The starting design was a 119-residue nanobody that sat against a STAS/SEC14 domain-containing protein from an unclassified Colwellia, covering a helix, a strand and the loops beside them.

Target sequence: MIQKFASHGQCQLTLDNNIIIIDAEGPWNVEFFKQMHANLQQVVLENFININYGIIVILKGETLATQEGLDYHLYKVKHGTAKAIAINMIHSSFALTTQLEFEAVYKKAGIKNKFFSDTPTAKQWLEKELVSL

Starting design: EVQLVESGGGLVQPGGSLTLSCAASGFSDPNDDRAWYRQAPGKKRELVAGINYDGSLKYMDSVKGRFTISRDNAKNSVYLQMNSLRAEDTAVYYCAALVVEDGVYDPYWGQGTLVTVSS

Predicted structure:
């Protein structure tokens, strides 16, 4: 099921084999991350219990988050089970700032991550990471 | 090899002005994002001003109306005009660029240039 959240950001989740694709339009507050991670948890529980999977996040718009949102995101990613996250920023209005902020979150969380300008390249990288795990 | 070189830092009195420059070399495609960051002693590095490849601008709130970012793509350079300087603007200022090669984004940093605002 694809779900959209209004207010301070929107996202859709879809599946492509062992990859969850999150299409997210910023900006984002902590309520966005709570809803997004709840939806993500449901997808993981339904499809990937004890199964390796990766995430592609496609960011668009004003791709900035509140500090409360980033802190919550860090907490959820750190306790999550994804093997790697690829981030497509081609539609981001603030790609440099976005990368610096989200890369810091993912580094602190200890999850492998990389930033891309297109989904095919992100998917190729992620498929290699899933095999090597 | 991508390189960013800042210049224009120095000592200035409160209320004064400085222009920072950042010259870039080794970029294969000038279609990138540029920004100025700063780091004061004991503080996190923070965004001061950014200019995207499409010309979109962003400023931190405390510098709006005092600082102006601009770029000259022919010279592969970005500038930060700093007016009405205050003691709290004292920091090392870093130029940053986000470069895309083979579908991958990579950030690059300059060495920094010191701005000291003091009587």

Structures and changes in binding were all computed, and none was measured in the lab. Residues are numbered sequentially along each chain, not by an antibody scheme.

The binder's CDR3 ran along the target strand, with Gly103 and Tyr105 making backbone hydrogen bonds to target Ser117 and Phe115. Binder Asp33, Tyr37, Leu98, Pro107 and Trp109 lay against the helix carrying target Leu96 and Leu100, while CDR2 met the loop at target Ser93 and Phe94. Each step mutated the running best, initially this design.

Step 1 was Ala35→Phe/Val100→Gln/Tyr105→Ile. The alanine and valine only grazed target Leu96 and Ser117, whereas the tyrosine rested against target Met89, Phe115, Phe116 and Ser117. The mutations left the binder's predicted hold far looser. No reliable pose emerged, so contacts could not show which was responsible.

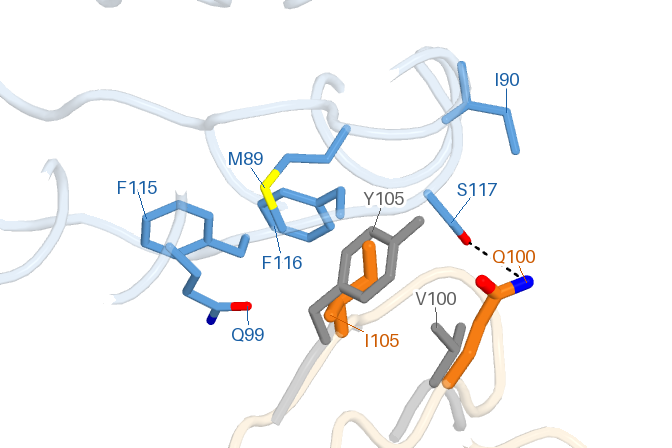
Binder Tyr105→Ile and Val100→Gln near target Met89, Phe115 and Ser117, with old side chains gray, new ones orange and target residues blue. Throughout, dashed lines are the polar contacts of just the one model drawn; only those that persist from model to model count as bonds in the text.

Step 2, Gly103→Trp/Tyr105→Trp, changed both residues whose backbones paired with target Ser117 and Phe115. It was predicted to be highly detrimental to binding. The binder could not be placed with confidence; two bulky indoles may have crowded the pairing.

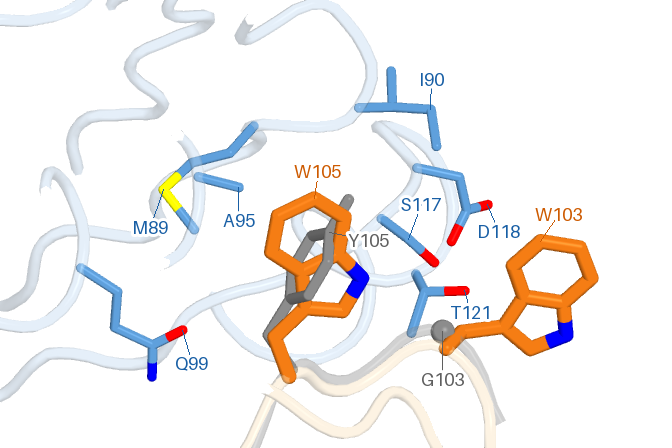
Binder Gly103→Trp/Tyr105→Trp beside target Met89, Ser117 and Thr121.

Step 3, Asn52→Glu, replaced a CDR2 residue hydrogen-bonded to the backbone of target Ser93. The model suggested that recognition was essentially unaffected. The glutamate lay against target Ser93 and Phe94 and bonded to the latter's backbone, apparently an even trade. The starting design remained the running best.

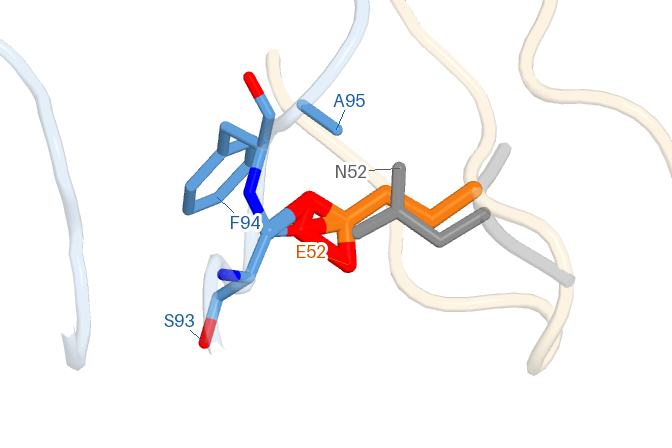
Binder Asn52→Glu with target Ser93, Phe94 and Ala95.

Step 4, Ser56→Arg, lengthened a CDR2 residue that had no lasting contact with the target. For predicted binding it was strongly beneficial, and it was carried forward. The arginine hydrogen-bonded to target Ser93 and leaned on target Phe94. Its reach probably mattered, and a guanidinium group suits a site offering both a hydrogen-bond acceptor and an aromatic ring.

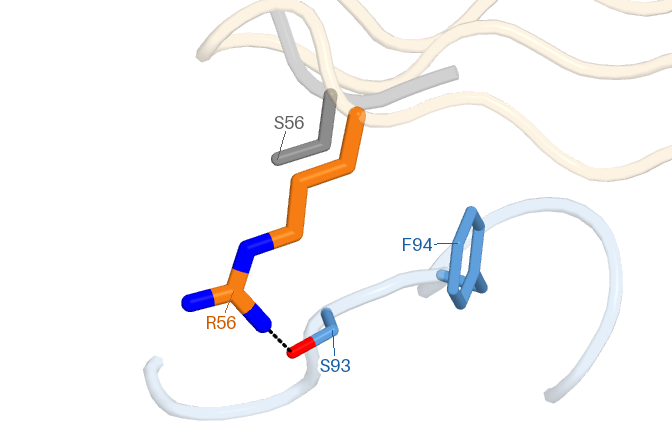
Binder Ser56→Arg with target Ser93 and Phe94.

Step 5 was Val100→Leu/Pro107→Asn in CDR3, where the valine brushed target Ser117 and the proline sat on target Gln99 and Leu100. The pair was predicted to make the binder superior to the running best, and both were kept. The leucine now rested on target Ser117, while the asparagine preserved the proline's contacts and added hydrogen bonds to target Gln99 and Glu103. Fuller packing, polar pairing with the helix, or both could account for the gain.

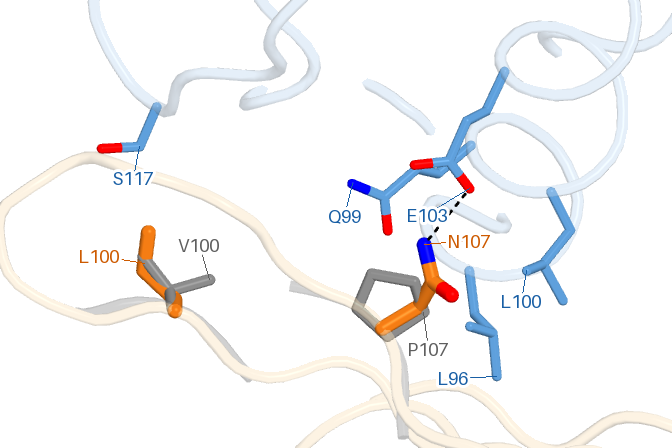
Binder Val100→Leu/Pro107→Asn near target Gln99, Leu100, Glu103 and Ser117.

Step 6, Ala35→Leu/Leu57→Val/Tyr105→Arg, altered two residues in glancing contact with target Leu96 and Phe94, along with the tyrosine on the strand. It left the modelled hold much looser than that of the running best. There was no trustworthy pose, though a charge would plausibly be unwelcome among the target's methionine and phenylalanines.

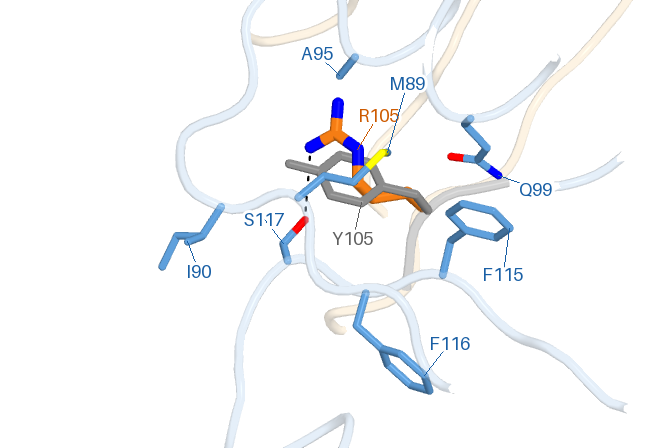
Binder Tyr105→Arg with target Met89, Phe115 and Phe116.

Step 7, Gly103→Leu, added a side chain where the binder had only a backbone bond to target Ser117. It was predicted to be neutral and was not kept. The bond survived and the leucine reached target Thr121, suggesting room for a side chain but little reward for one.

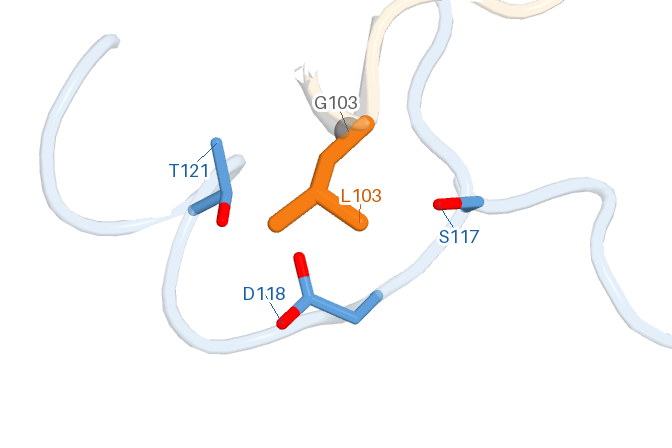
Binder Gly103→Leu beside target Ser117, Asp118 and Thr121.

Step 8 was Asp32→Asn/Asn52→Asp/Tyr53→Arg. Of these binder residues, only Asn52 steadily engaged the target, at the Ser93 backbone and Phe94. The model suggested enhanced recognition, and this variant became the running best. Binder Arg53 hydrogen-bonded to the backbone of target Ile90, the new aspartate kept only the contact with target Phe94, and binder Asn32 stayed out of the interface. Elsewhere, binder Leu98 gained contact with target Met89 and Gln99, and binder Asn107 added a backbone hydrogen bond to that glutamine. The arginine's bond is an appealing explanation, but no mutation was tested alone.

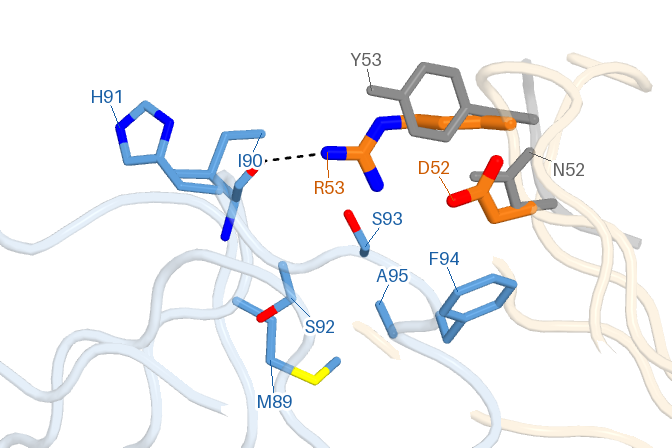
Binder Asn52→Asp and Tyr53→Arg along the target from Met89 to Ala95.

Step 9 was Asp29→Asn/Arg53→Lys/Asn107→Pro. The aspartate had no stable target partner, the arginine bonded to target Ile90, and the asparagine to target Gln99 and Glu103. As far as computed binding went, the set was neutral, and it was not adopted. Those hydrogen bonds vanished, as did binder Leu98's added contacts, while binder Ala96 met target Leu96. The contacts do not explain why so little changed, which cautions against crediting the earlier gains to those bonds alone.

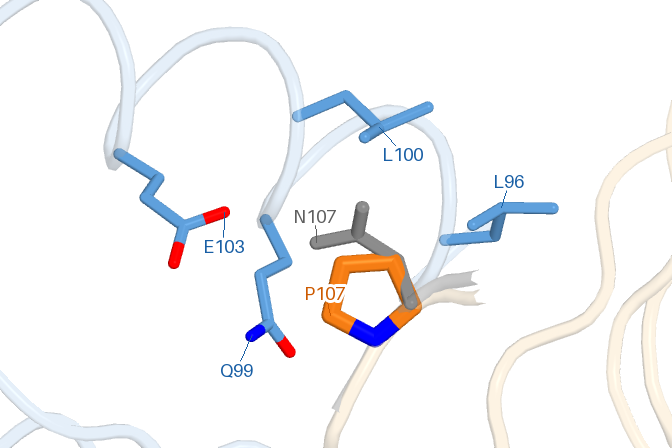
Binder Asn107→Pro with target Gln99, Leu100 and Glu103.

Step 10, Ala97→Met/Gly103→Gln/Tyr105→Pro, replaced an alanine skimming target Leu96 and the two residues paired with the target backbone. By prediction, it made the binder far inferior to the running best. The glutamine added a hydrogen bond to target Thr121, but the proline lost the backbone bonds to target Phe115 and Gln99, and binder Asp33 let go of target Leu96. Proline has no amide hydrogen to donate, so broken strand pairing probably contributed.

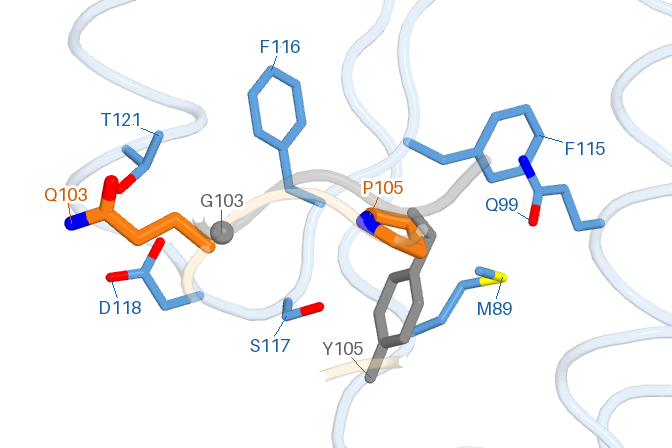
Binder Gly103→Gln and Tyr105→Pro near target Phe115, Ser117 and Thr121.

Step 11 was Asp33→Ser/Tyr105→Arg. In the running best, the aspartate hydrogen-bonded to the backbone of target Ala95 and Leu96, and the tyrosine still lay between target Met89 and the strand. The expected hold became far looser. With no dependable pose, one can only infer that disturbing one or both anchors was costly.

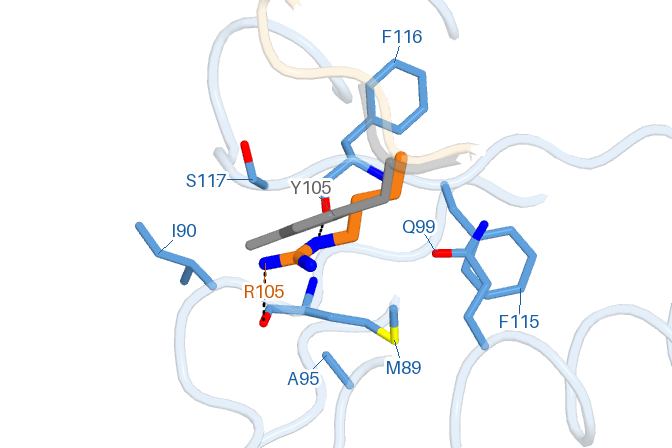
Binder Tyr105→Arg among target Met89, Gln99, Phe115 and Phe116.

Step 12, Lys58→Met/Ala97→Leu, changed a lysine lying on target Leu64 and Phe94 and the alanine at the fringe of target Leu96. Applied to this binder, it was predicted to be neutral, and it was set aside. Both new residues reproduced the old contacts, although binder Leu98 lost target Gln99. The lysine probably contributed through its hydrocarbon stem, which methionine can mimic.

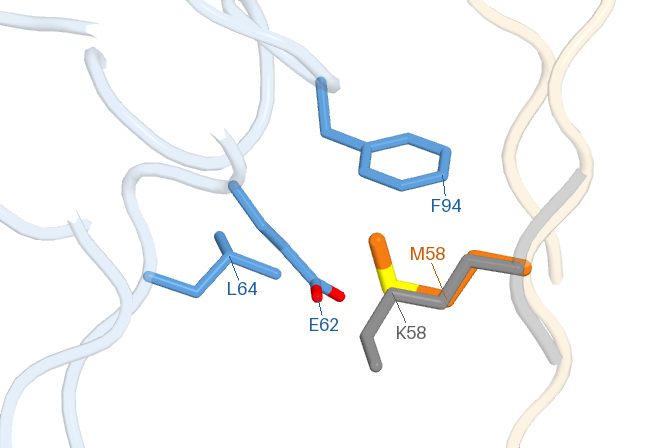
Binder Lys58→Met with target Glu62, Leu64 and Phe94.

Step 13, Gly103→Val/Asn107→Leu, replaced the glycine paired with target Ser117 and the asparagine bonded to target Gln99 and Glu103. The model suggested that this hindered recognition. The valine kept the backbone bond and touched target Asp118 and Thr121; the leucine gained target Leu96 but made no hydrogen bonds. Since proline had also given up those bonds without evident cost, leucine's bulk or valine's branching may have mattered more.

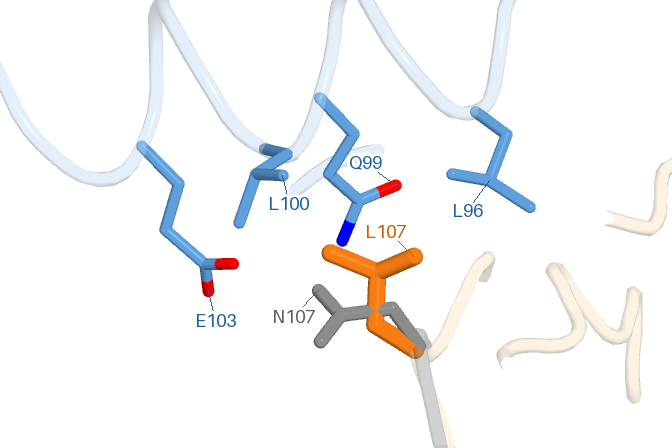
Binder Asn107→Leu beside target Leu96, Gln99, Leu100 and Glu103.

Step 14 made Tyr105→Ile alone, removing the ring that lay on target Met89 and Phe115 through Ser117. For modelled binding, it was detrimental. Isoleucine retained the same partners and backbone bonds, but binder Leu98 lost target Met89 and Gln99, and binder Asn107 lost its backbone bond. A smaller, branched side chain presumably filled the site less well and unsettled its neighbours.

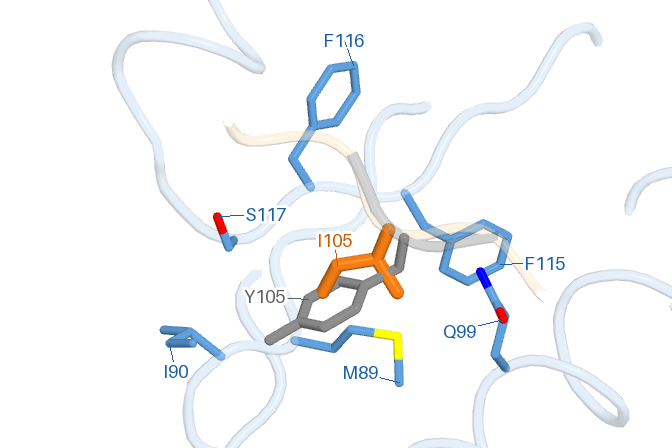
Binder Tyr105→Ile with target Met89, Phe115, Phe116 and Ser117.

Step 15, Tyr105→Phe, took only the hydroxyl from the same strand-facing residue. The binder was predicted to be on par with the running best, so tyrosine stayed. Every contact persisted, implying that the ring mattered and the hydroxyl was dispensable.

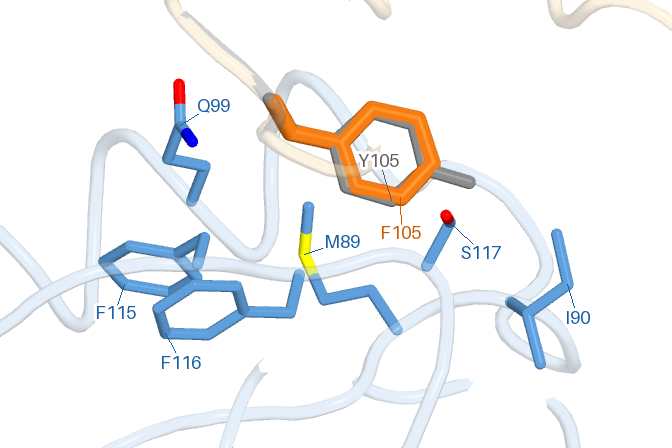
Binder Tyr105→Phe with target Met89, Phe115, Phe116 and Ser117.

Step 16, Asp33→Leu/Asp106→Ser, removed one aspartate bonded to the backbone of target Ala95 and Leu96 and another that just reached target Gln99. It left the computed hold far looser. The serine remained marginal, and the leucine lost both bonds and scarcely met target Leu96. Binder Tyr37 shifted from target Leu100 to Leu96 and Thr97, and binder Asp52 and Arg56 came off target Phe94. A carboxylate suits the exposed amides at the start of a helix, so losing Asp33 was the likelier cause, though it was not isolated.

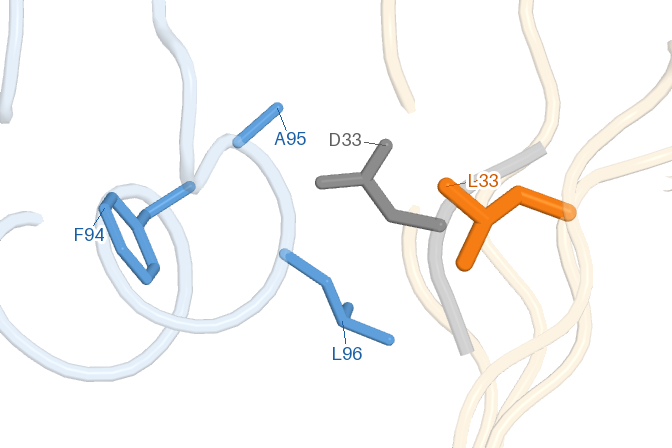
Binder Asp33→Leu near target Phe94, Ala95 and Leu96.

The highest-ranked variant was that of step 8, carrying Asp32→Asn/Asn52→Asp/Tyr53→Arg/Ser56→Arg/Val100→Leu/Pro107→Asn. It had a confidently modelled interface and was predicted to bind far better than the start.

Final design: EVQLVESGGGLVQPGGSLTLSCAASGFSDPNNDRAWYRQAPGKKRELVAGIDRDGRLKYMDSVKGRFTISRDNAKNSVYLQMNSLRAEDTAVYYCAALVLEDGVYDNYWGQGTLVTVSS

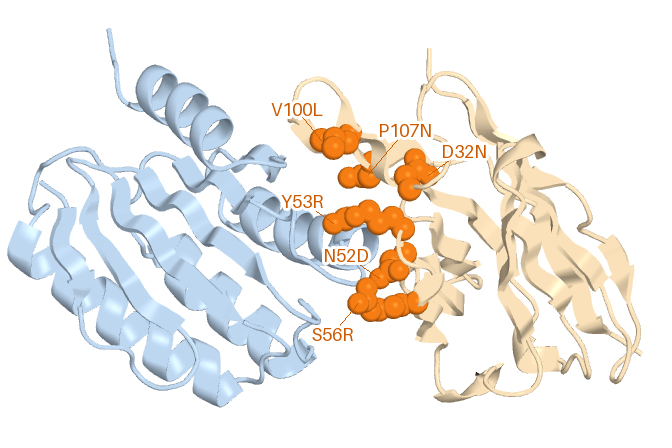
The whole final complex, with the target pale blue, the binder pale orange and side chains that differ from the start as orange spheres.

Against this target, the predictions favor a CDR3 that pairs its backbone with target Phe115 and Ser117 and presents tyrosine or phenylalanine at binder position 105. They favor arginine at binder position 56, beside target Ser93 and Phe94, the only gain traced to a single mutation. Less directly, they support aspartate at binder position 33 for the start of the helix, with binder Tyr37, Leu98 and Trp109, never varied, covering the target's leucines. Binder Leu100 and Arg53 belonged to favorable combinations, but their separate worth is unknown.

Elsewhere the binder had latitude: asparagine, glutamate or aspartate at 52, lysine or methionine at 58, glycine or leucine at 103, and asparagine or proline at 107. The predictions argue against isoleucine at 105, and against the combinations that put arginine, proline or tryptophan there, removed binder Asp33, or joined valine at 103 with leucine at 107. Extra hydrophobic contact was not enough by itself to improve predicted binding.